Predicted effects of nanobody mutations at a cupin domain interface

The starting design is a nanobody (VHH) that sits with all three CDR loops against strands and adjoining loops of its target, a Cupin 2 conserved barrel domain protein from Synergistales. All structures and binding effects described here are computed, and none is measured.

Target sequence: MIVKATEQHKVKREALRGGVGSALFGYVVSPGEGREGSRFQMVARIEIEPGASIGYHAHESDEEIYIILSGEGIYNDNGIETRVRPGDTAIAFRGESHGIRNAGDDTLVFWAIIAA

Starting nanobody sequence: QVQLVESGGGLVQAGGSLRLSCTASGYSGIFNVMAWYRQAPGKERELVAAINSVGRTKYADSVKGRFTISRDNTKNTVSLQMDSLKPEDTAVYYCNAKQYKLFSWLYYEFWGQGTQVTVSS

Predicted complex (target, then binder):
Amino acid sequence: MIVKATEQHKVKREALRGGVGSALFGYVVSPGEGREGSRFQMVARIEIEPGASIGYHAHESDEEIYIILSGEGIYNDNGIETRVRPGDTAIAFRGESHGIRNAGDDTLVFWAIIAA
Amino acid sequence: QVQLVESGGGLVQAGGSLRLSCTASGYSGIFNVMAWYRQAPGKERELVAAINSVGRTKYADSVKGRFTISRDNTKNTVSLQMDSLKPEDTAVYYCNAKQYKLFSWLYYEFWGQGTQVTVSS
Repeated sequence: MIVKATEQHKVKREALRGGVGSALFGYVVSPGEGREGSRFQMVARIEIEPGASIGYHAHESDEEIYIILSGEGIYNDNGIETRVRPGDTAIAFRGESHGIRNAGDDTLVFWAIIAA
Repeated sequence: QVQLVESGGGLVQAGGSLRLSCTASGYSGIFNVMAWYRQAPGKERELVAAINSVGRTKYADSVKGRFTISRDNTKNTVSLQMDSLKPEDTAVYYCNAKQYKLFSWLYYEFWGQGTQVTVSS
């Protein structure tokens, strides 16, 4: 299956996971609308403006990957904050917690993938 | 009332070793992060090393390969093994613990009183 960049379902989400500001989601696989039998729960391109964040949250029964495309962020890896840059990949495995904030001057853009 | 108590500081000659220990009391959970910071006279407090509840670590560039942080989650204890000590490692070392609130961008932070490490040439 191919989803063209122009076919992504755009949704603006406020205070995601108790974070600051808003995040723009371009869904390729929307939560609850995935293919039957697939482990992919969500696939989305996410844009976070300067000063905005996704709040610290747990993945109890799933796991999540962020793949950084552009901008710079501060990723919270189970409490340790580390700068992430384009090309970096961050993983919250099942049972772990994470968040991300845009502490830079440009839009932070990354792919997010949730697998069951 | 959370309390962090450091031990293991002292005077050591350059090239020597020390092991710092810190135990948290008054907290029933597991902190997201436990860390060591240091402050030399006339300088800002700086991160030395941090370790999260799953064992991932972060080190200051100046201590990589010489210092090793570890923790025991069942005892709420964090330790810092300091090898190949240099005079520039002389500082007050502070234990630190952080707990991030779920579904938030806020956290609680706790500090120990500090322990002196002095490295003589």

Numbering is sequential along each chain and follows no antibody scheme. In CDR1, Asn32 hydrogen-bonds to target Tyr56, and Val33 rests on target Gly79 and Ile80. CDR2 covers target Asp77 to Glu81, with its Arg56 forming salt bridges to target Asp77 and Glu96. In CDR3, Tyr100 and Leu102 lie against target Tyr56, and the backbone of Phe103 and Ser104 pairs with that residue's backbone. Each trial mutates the baseline, meaning the best nanobody so far.

1. Ser104 to Pro, in CDR3, gives a far poorer predicted binder than the starting design. Ser104 makes backbone hydrogen bonds with target Arg17 and Tyr56, whereas the variant cannot be placed reliably. Proline lacks an amide hydrogen and restricts the backbone, which probably disrupts this pairing.

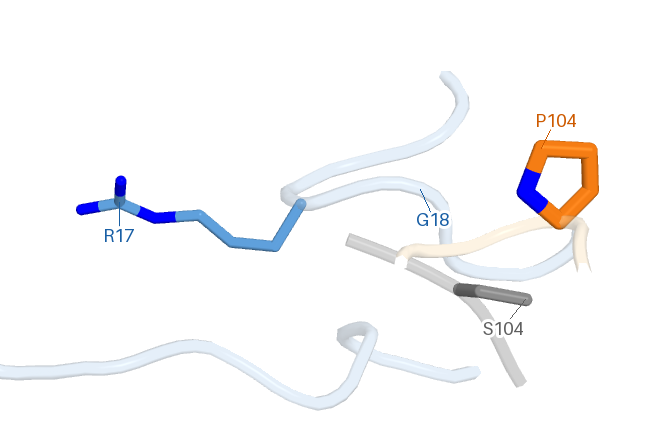
Ser104 to Pro, overlaid on the baseline pose, with the old side chain gray, the new one orange, and target Arg17 and Gly18 blue. Throughout, dashed lines are the polar contacts of just the one model drawn; the text follows the consensus of the predictions, so the two can differ.

2. With Trp105 to Arg, in CDR3, the design underperforms the baseline in silico. Both side chains lie against target Val20, so the contacts do not explain the loss. A charged group may simply suit this nonpolar neighbor less than an indole does.

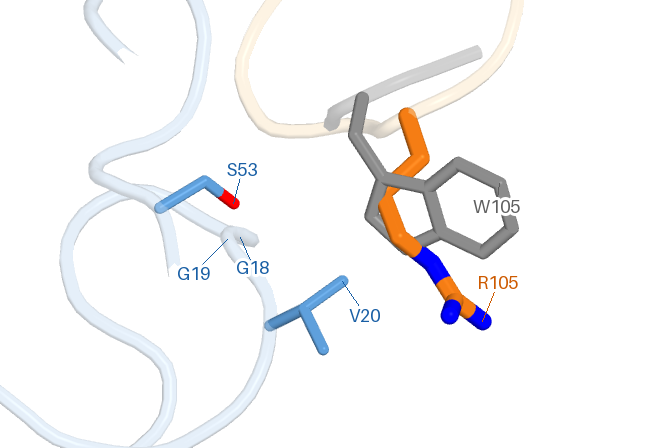
Trp105 to Arg, with target Gly18, Gly19, Val20 and Ser53.

3. Asn32 to Thr in CDR1 and Tyr100 to Trp in CDR3 make the nanobody more likely to bind, by the model. Trp100 keeps the tyrosine's packing against target Tyr56, Asn76, Gly79 and Glu81 and adds a hydrogen bond to the Gly79 backbone. Thr32 gives up the bond to target Tyr56, and Ser104 loses its backbone bond to target Arg17. The larger ring and its NH donor plausibly outweigh these losses, but neither mutation is tested alone. Both enter the baseline.

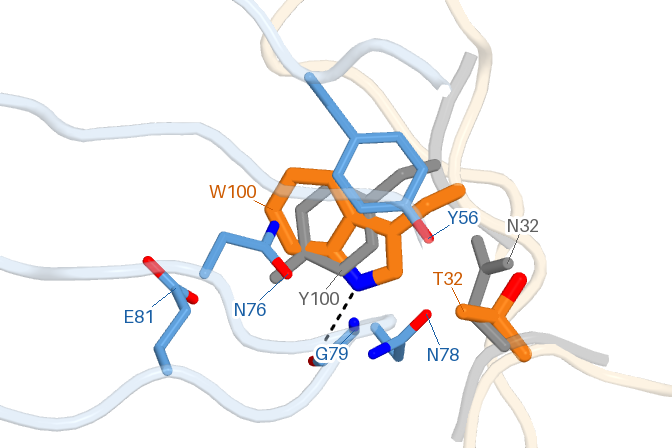
Tyr100 to Trp and Asn32 to Thr, with target Tyr56, Asn76, Gly79 and Glu81.

4. Arg56 to Gln, in CDR2, yields a poorer predicted binder. Arginine bridges the carboxylates of target Asp77 and Glu96, while the shorter, neutral glutamine only grazes the surface. This acidic patch appears to favor a long, positively charged partner.

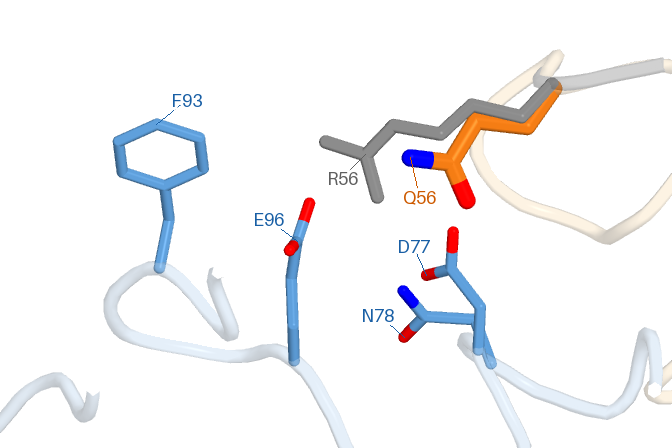
Arg56 to Gln, near target Asp77, Asn78, Phe93 and Glu96.

5. The CDR2 mutation Val54 to Leu underperforms in silico. Leucine retains the contact with target Asn78 and also reaches target Glu96, but nanobody Val33 and Ala50 lose their packing against target Ile80. The extra bulk may shift the nanobody away from a more valuable hydrophobic contact.

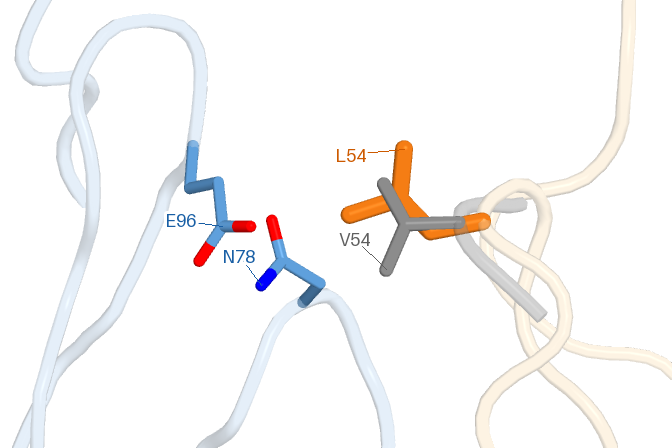
Val54 to Leu, beside target Asn78 and Glu96.

6. Phe103 to Trp, in CDR3, leaves predicted binding about the same. Either ring lies against target Arg17 and His57, and the backbone bond to target Tyr56 persists. A larger aromatic surface seems to add little here, and the baseline keeps Phe103.

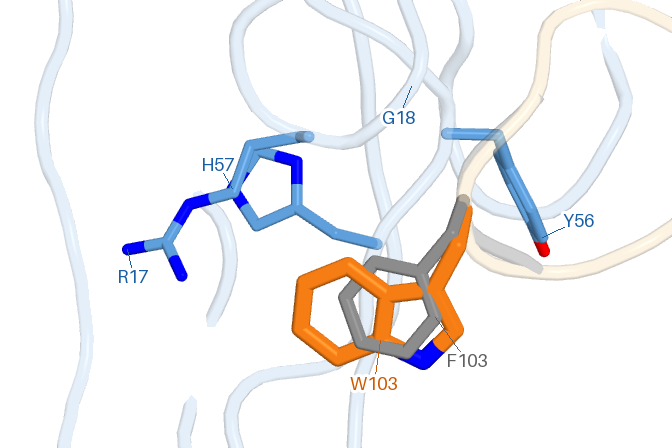
Phe103 to Trp, with target Arg17, Tyr56 and His57.

7. Combining Asn52 to Tyr in CDR2 with Lys101 to Val in CDR3 makes the design far less likely to bind, by the model. No dependable pose emerges. In the baseline, Asn52 hydrogen-bonds to the backbone of target Asp77 and fits against target Asn78 and Ile80, while Lys101 only brushes target Tyr56. Crowding by the tyrosine is a reasonable suspect, although the two effects are not separated.

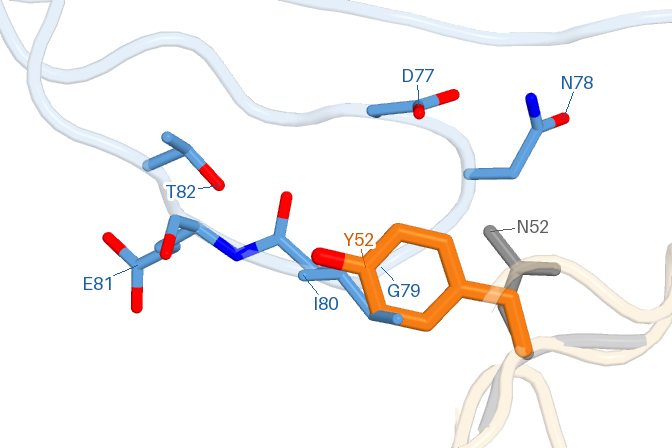
Asn52 to Tyr, overlaid on the baseline pose beside target Asp77 to Thr82.

8. Lys58 to Gln in CDR2, with Leu102 to His and Phe103 to Asp in CDR3, outperforms the baseline in silico. Gln58 preserves the packing against target Ile80 and the bond to the target Glu81 backbone. His102 stays against target Tyr56 and His57 and adds a hydrogen bond to target Ser97. Asp103 replaces ring packing against target Arg17 with a salt bridge, and Ser104 regains its backbone bond to that arginine. Better polar pairing along CDR3 may account for the gain, and all three mutations are carried forward.

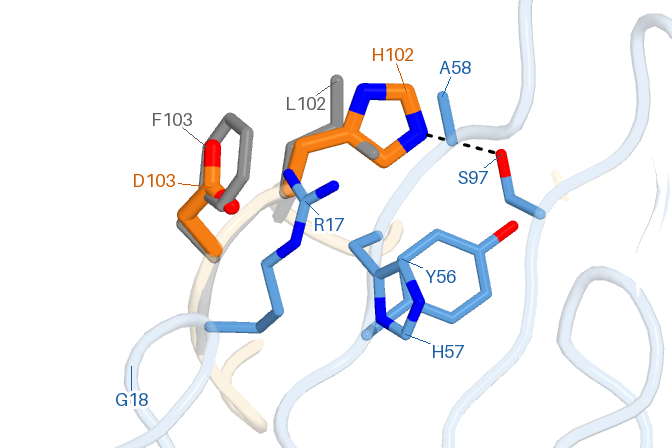
Leu102 to His and Phe103 to Asp, with target Arg17, Tyr56, His57 and Ser97.

9. Arg56 to Lys, Gln58 to Tyr and Lys101 to Trp together produce a far poorer predicted binder. The variant has no trustworthy placement, so its contacts are unknown. Lysine keeps the charge but may not span target Asp77 and Glu96 as arginine's broad guanidinium does. The aromatic replacements could also be too bulky, particularly beside target Ile80.

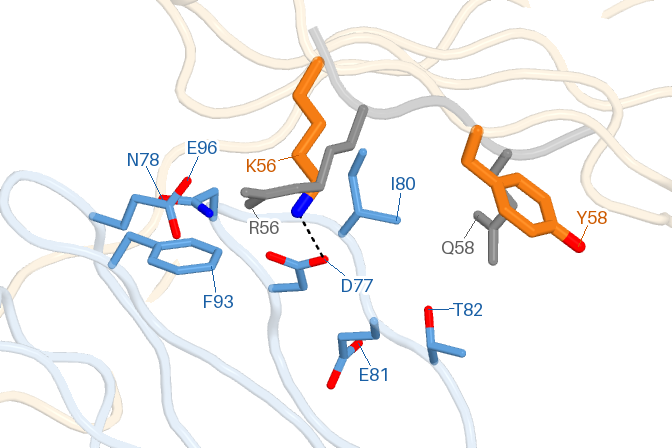
Arg56 to Lys and Gln58 to Tyr, with target Asp77, Ile80, Glu81 and Glu96.

10. A variant carrying Val33 to Ala, His102 to Leu and Glu109 to Asp is less likely to bind, by the model. Ala33 no longer reaches target Ile80, and Leu102 cannot hydrogen-bond to target Ser97. Either loss could matter, and new packing of Leu102 against target Ala58 and Thr32 against target Gly79 evidently does not compensate. CDR3 position 109 makes no lasting contact in either form.

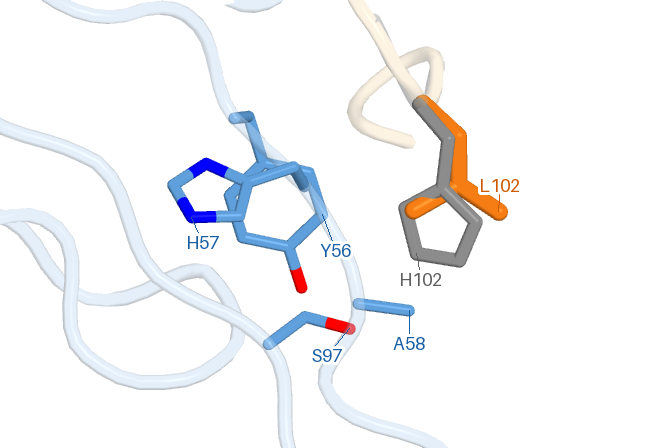
His102 to Leu, with target Tyr56, His57, Ala58 and Ser97.

11. Asn52 to Tyr, Gln58 to His and His102 to Met underperform by a wide margin in silico. The model finds no convincing arrangement of the complex. The replaced residues hydrogen-bond to target Asp77, Glu81 and Ser97, respectively, so polar anchors in both CDR2 and CDR3 are at risk. Tyr52 is shared with trial 7, which adds to the suspicion against it without isolating it.

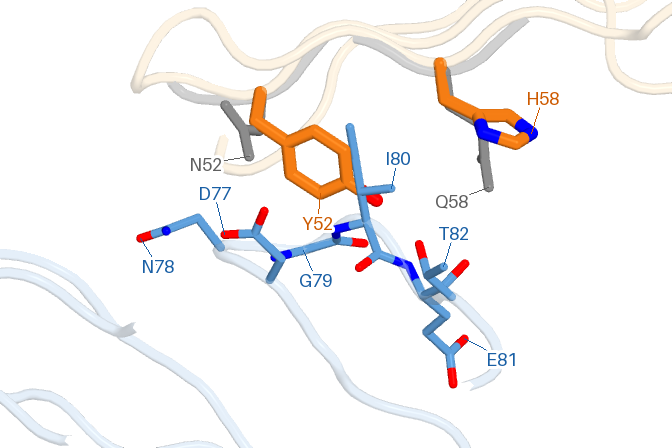
Asn52 to Tyr and Gln58 to His, overlaid on the baseline pose along target Asp77 to Thr82.

12. With Thr32 to His, Arg56 to His and Ser104 to Asn, the nanobody is a much poorer predicted binder. His32 gains packing against target Tyr56, and Asn104 keeps the backbone pairing. His56 hydrogen-bonds to target Asp77, but the salt bridges to that residue and target Glu96 disappear. Because histidine is short and mostly neutral, lost charge pairing is the likeliest cause, in line with trial 4.

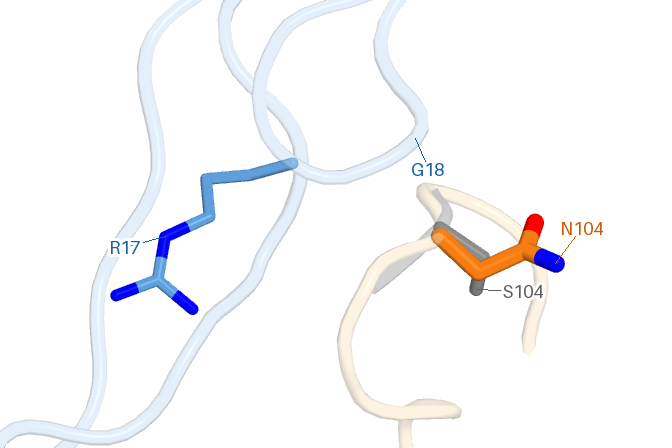
Ser104 to Asn, beside target Arg17 and Gly18.

13. Gln58 to Asn plus Asp103 to Pro leaves the design far less likely to bind, by the model. Asn58, shorter by a methylene, hardly reaches target Ile80 and Glu81. Pro103 touches target Arg17 but has neither the charge for the salt bridge nor an amide hydrogen, and the backbone bond to target Tyr56 is gone. Both mutations may contribute.

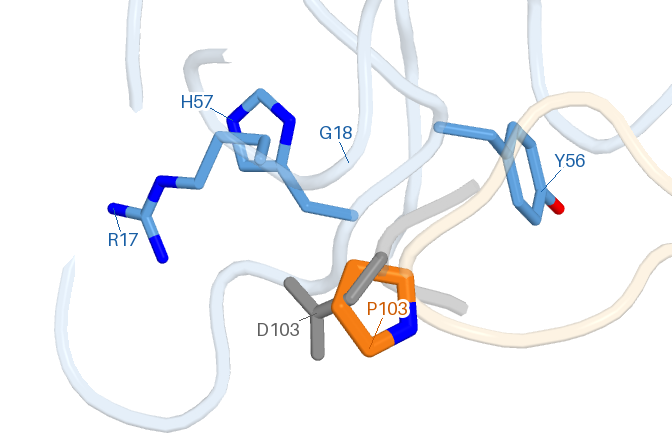
Asp103 to Pro, with target Arg17, Gly18, Tyr56 and His57.

14. Val33 to Asn, in CDR1, underperforms the baseline in silico. Contact with target Gly79 remains, but that with target Ile80 is lost, as with alanine in trial 10. Valine's branched, nonpolar side chain appears better suited to the isoleucine than a polar amide is.

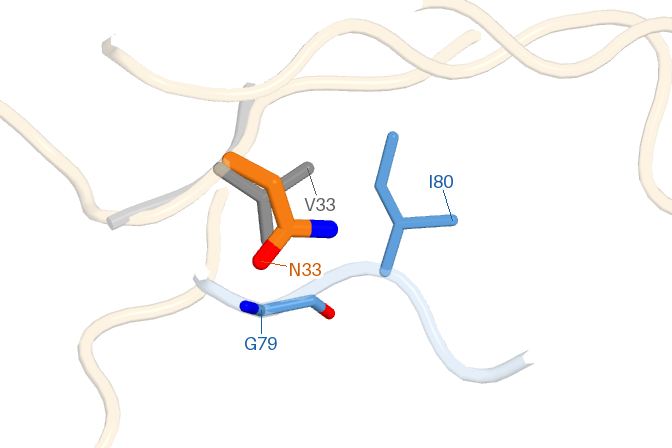
Val33 to Asn, next to target Gly79 and Ile80.

15. Val33 to Thr, Arg56 to Leu and Trp105 to Tyr give a far poorer predicted binder. Its position on the target is uncertain. Leucine cannot form salt bridges with target Asp77 and Glu96, and threonine brings a hydroxyl to a position that faces target Ile80. Trp105 only skims target Gly18 in this baseline, so its part is harder to judge.

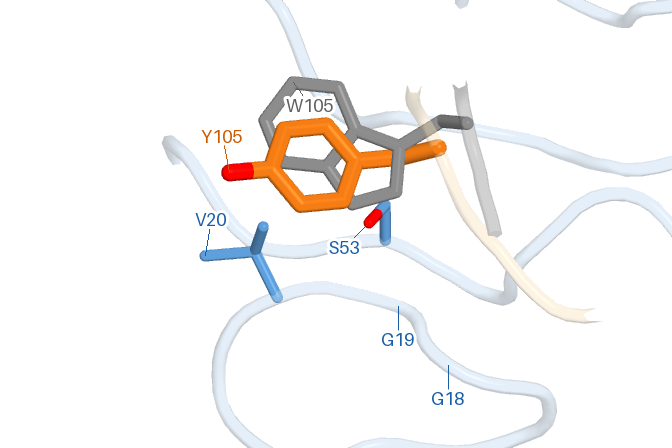
Trp105 to Tyr, with target Gly18, Gly19, Val20 and Ser53.

16. Leu106 to Thr, in CDR3, makes a better predicted binder. Neither residue keeps contact with the target, so direct interactions do not explain the gain. Nanobody His102 does acquire packing against target Ala58, suggesting that the smaller, polar residue acts through the shape of the loop. Thr106 joins the baseline.

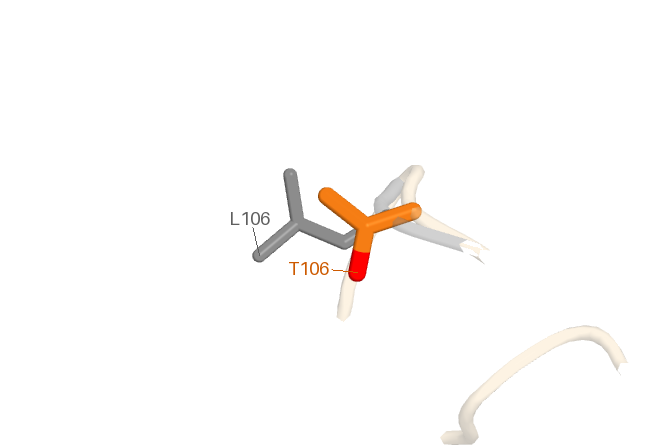
Leu106 to Thr, with no target residue near enough to be drawn.

17. Ser104 to Thr performs about as well as the baseline in silico. The backbone bond to target Tyr56 survives while that to target Arg17 is lost, suggesting that the latter is dispensable, as trial 3 also implies. Ser104 is retained.

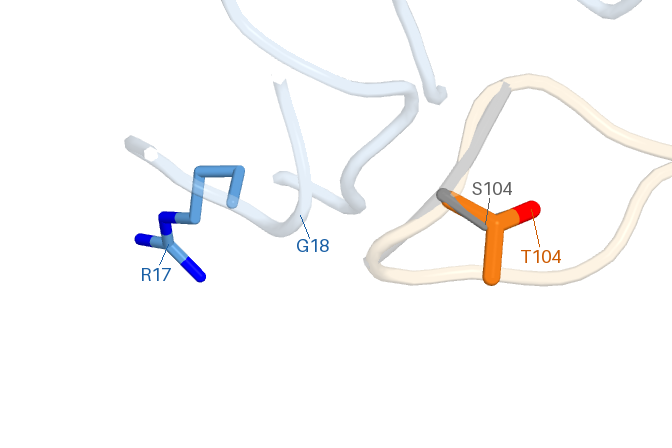
Ser104 to Thr, beside target Arg17 and Gly18.

18. Val33 to Tyr, Asn52 to Tyr and Ser104 to Thr make binding far less likely, by the model. No reliable complex is obtained. Since Thr104 alone is tolerated, the tyrosines are the probable cause. Both replace compact residues that meet target Ile80, where there may be no room for large rings.

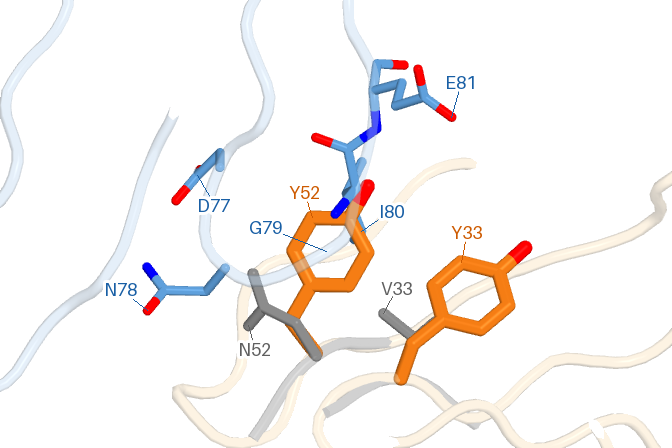
Asn52 to Tyr and Val33 to Tyr, overlaid on the baseline pose beside target Asp77 to Glu81.

19. The combination of Val33 to Ile, Asn52 to Ser and Arg56 to His greatly underperforms in silico. Ile33 keeps target Ile80 but leaves Gly79. Ser52 touches target Asn78 but loses Ile80 and the Asp77 backbone bond. His56 contacts and hydrogen-bonds to target Asp77 without replacing the salt bridges, and Gln58 loses its bond to target Glu81. The fit along this whole target segment seems to loosen.

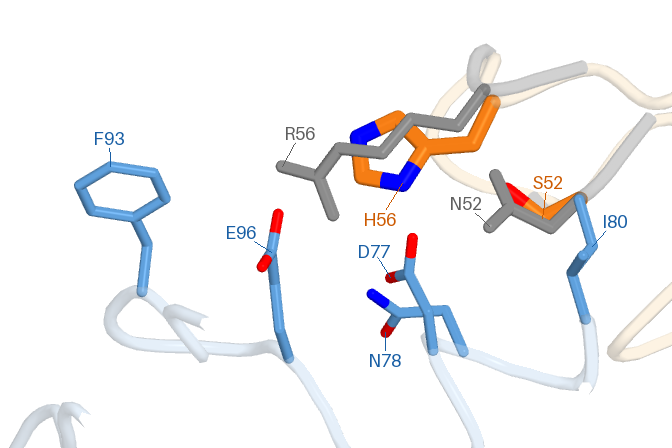
Arg56 to His and Asn52 to Ser, with target Asp77, Asn78, Ile80 and Glu96.

The best design overall is that of trial 16, a far better predicted binder than the start. It carries Asn32 to Thr, Lys58 to Gln, Tyr100 to Trp, Leu102 to His, Phe103 to Asp and Leu106 to Thr.

Final nanobody sequence: QVQLVESGGGLVQAGGSLRLSCTASGYSGIFTVMAWYRQAPGKERELVAAINSVGRTQYADSVKGRFTISRDNTKNTVSLQMDSLKPEDTAVYYCNAKQWKHDSWTYYEFWGQGTQVTVSS

Its interface is predicted with confidence. In this structure, Asp103 keeps its backbone bond to target Tyr56 but shows no salt bridge to target Arg17. Trp105 lies against target Gly55, Asn76, Glu81 and Gly99 to Arg101, and hydrogen-bonds to Glu81. The roles of these two side chains thus vary between predictions.

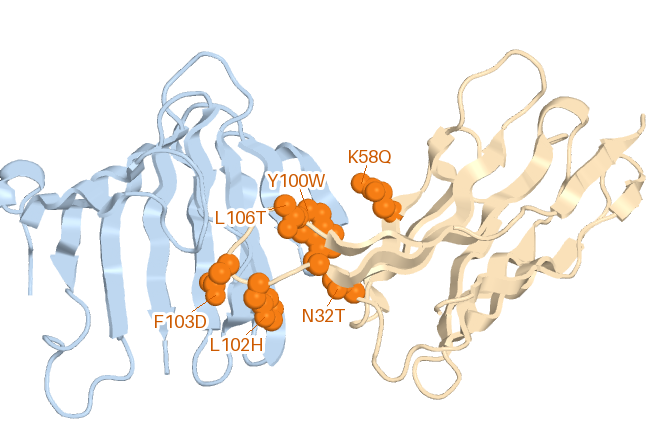
The final complex, with the target pale blue, the nanobody pale orange and side chains that differ from the start as orange spheres.

The predictions favor a binder that holds two regions of this target. Around target Asp77 to Glu81, they favor compact nonpolar valines at nanobody positions 33 and 54, asparagine at 52, and a side chain at 58 long enough to reach the target backbone, such as glutamine or lysine. Arginine at 56 is preferred for pairing with target Asp77 and Glu96. Around target Tyr56, they favor intact backbone pairing by positions 103 and 104. Tryptophan at 100, histidine at 102 and aspartate at 103 offer matching polar groups, although each is supported only in combination, and threonine is preferred over leucine at 106, outside the contact surface. The predictions disfavor proline at 104 and probably 103, any tested replacement of Arg56, arginine at 105, a polar residue at 33, and added bulk at 54 and probably 52.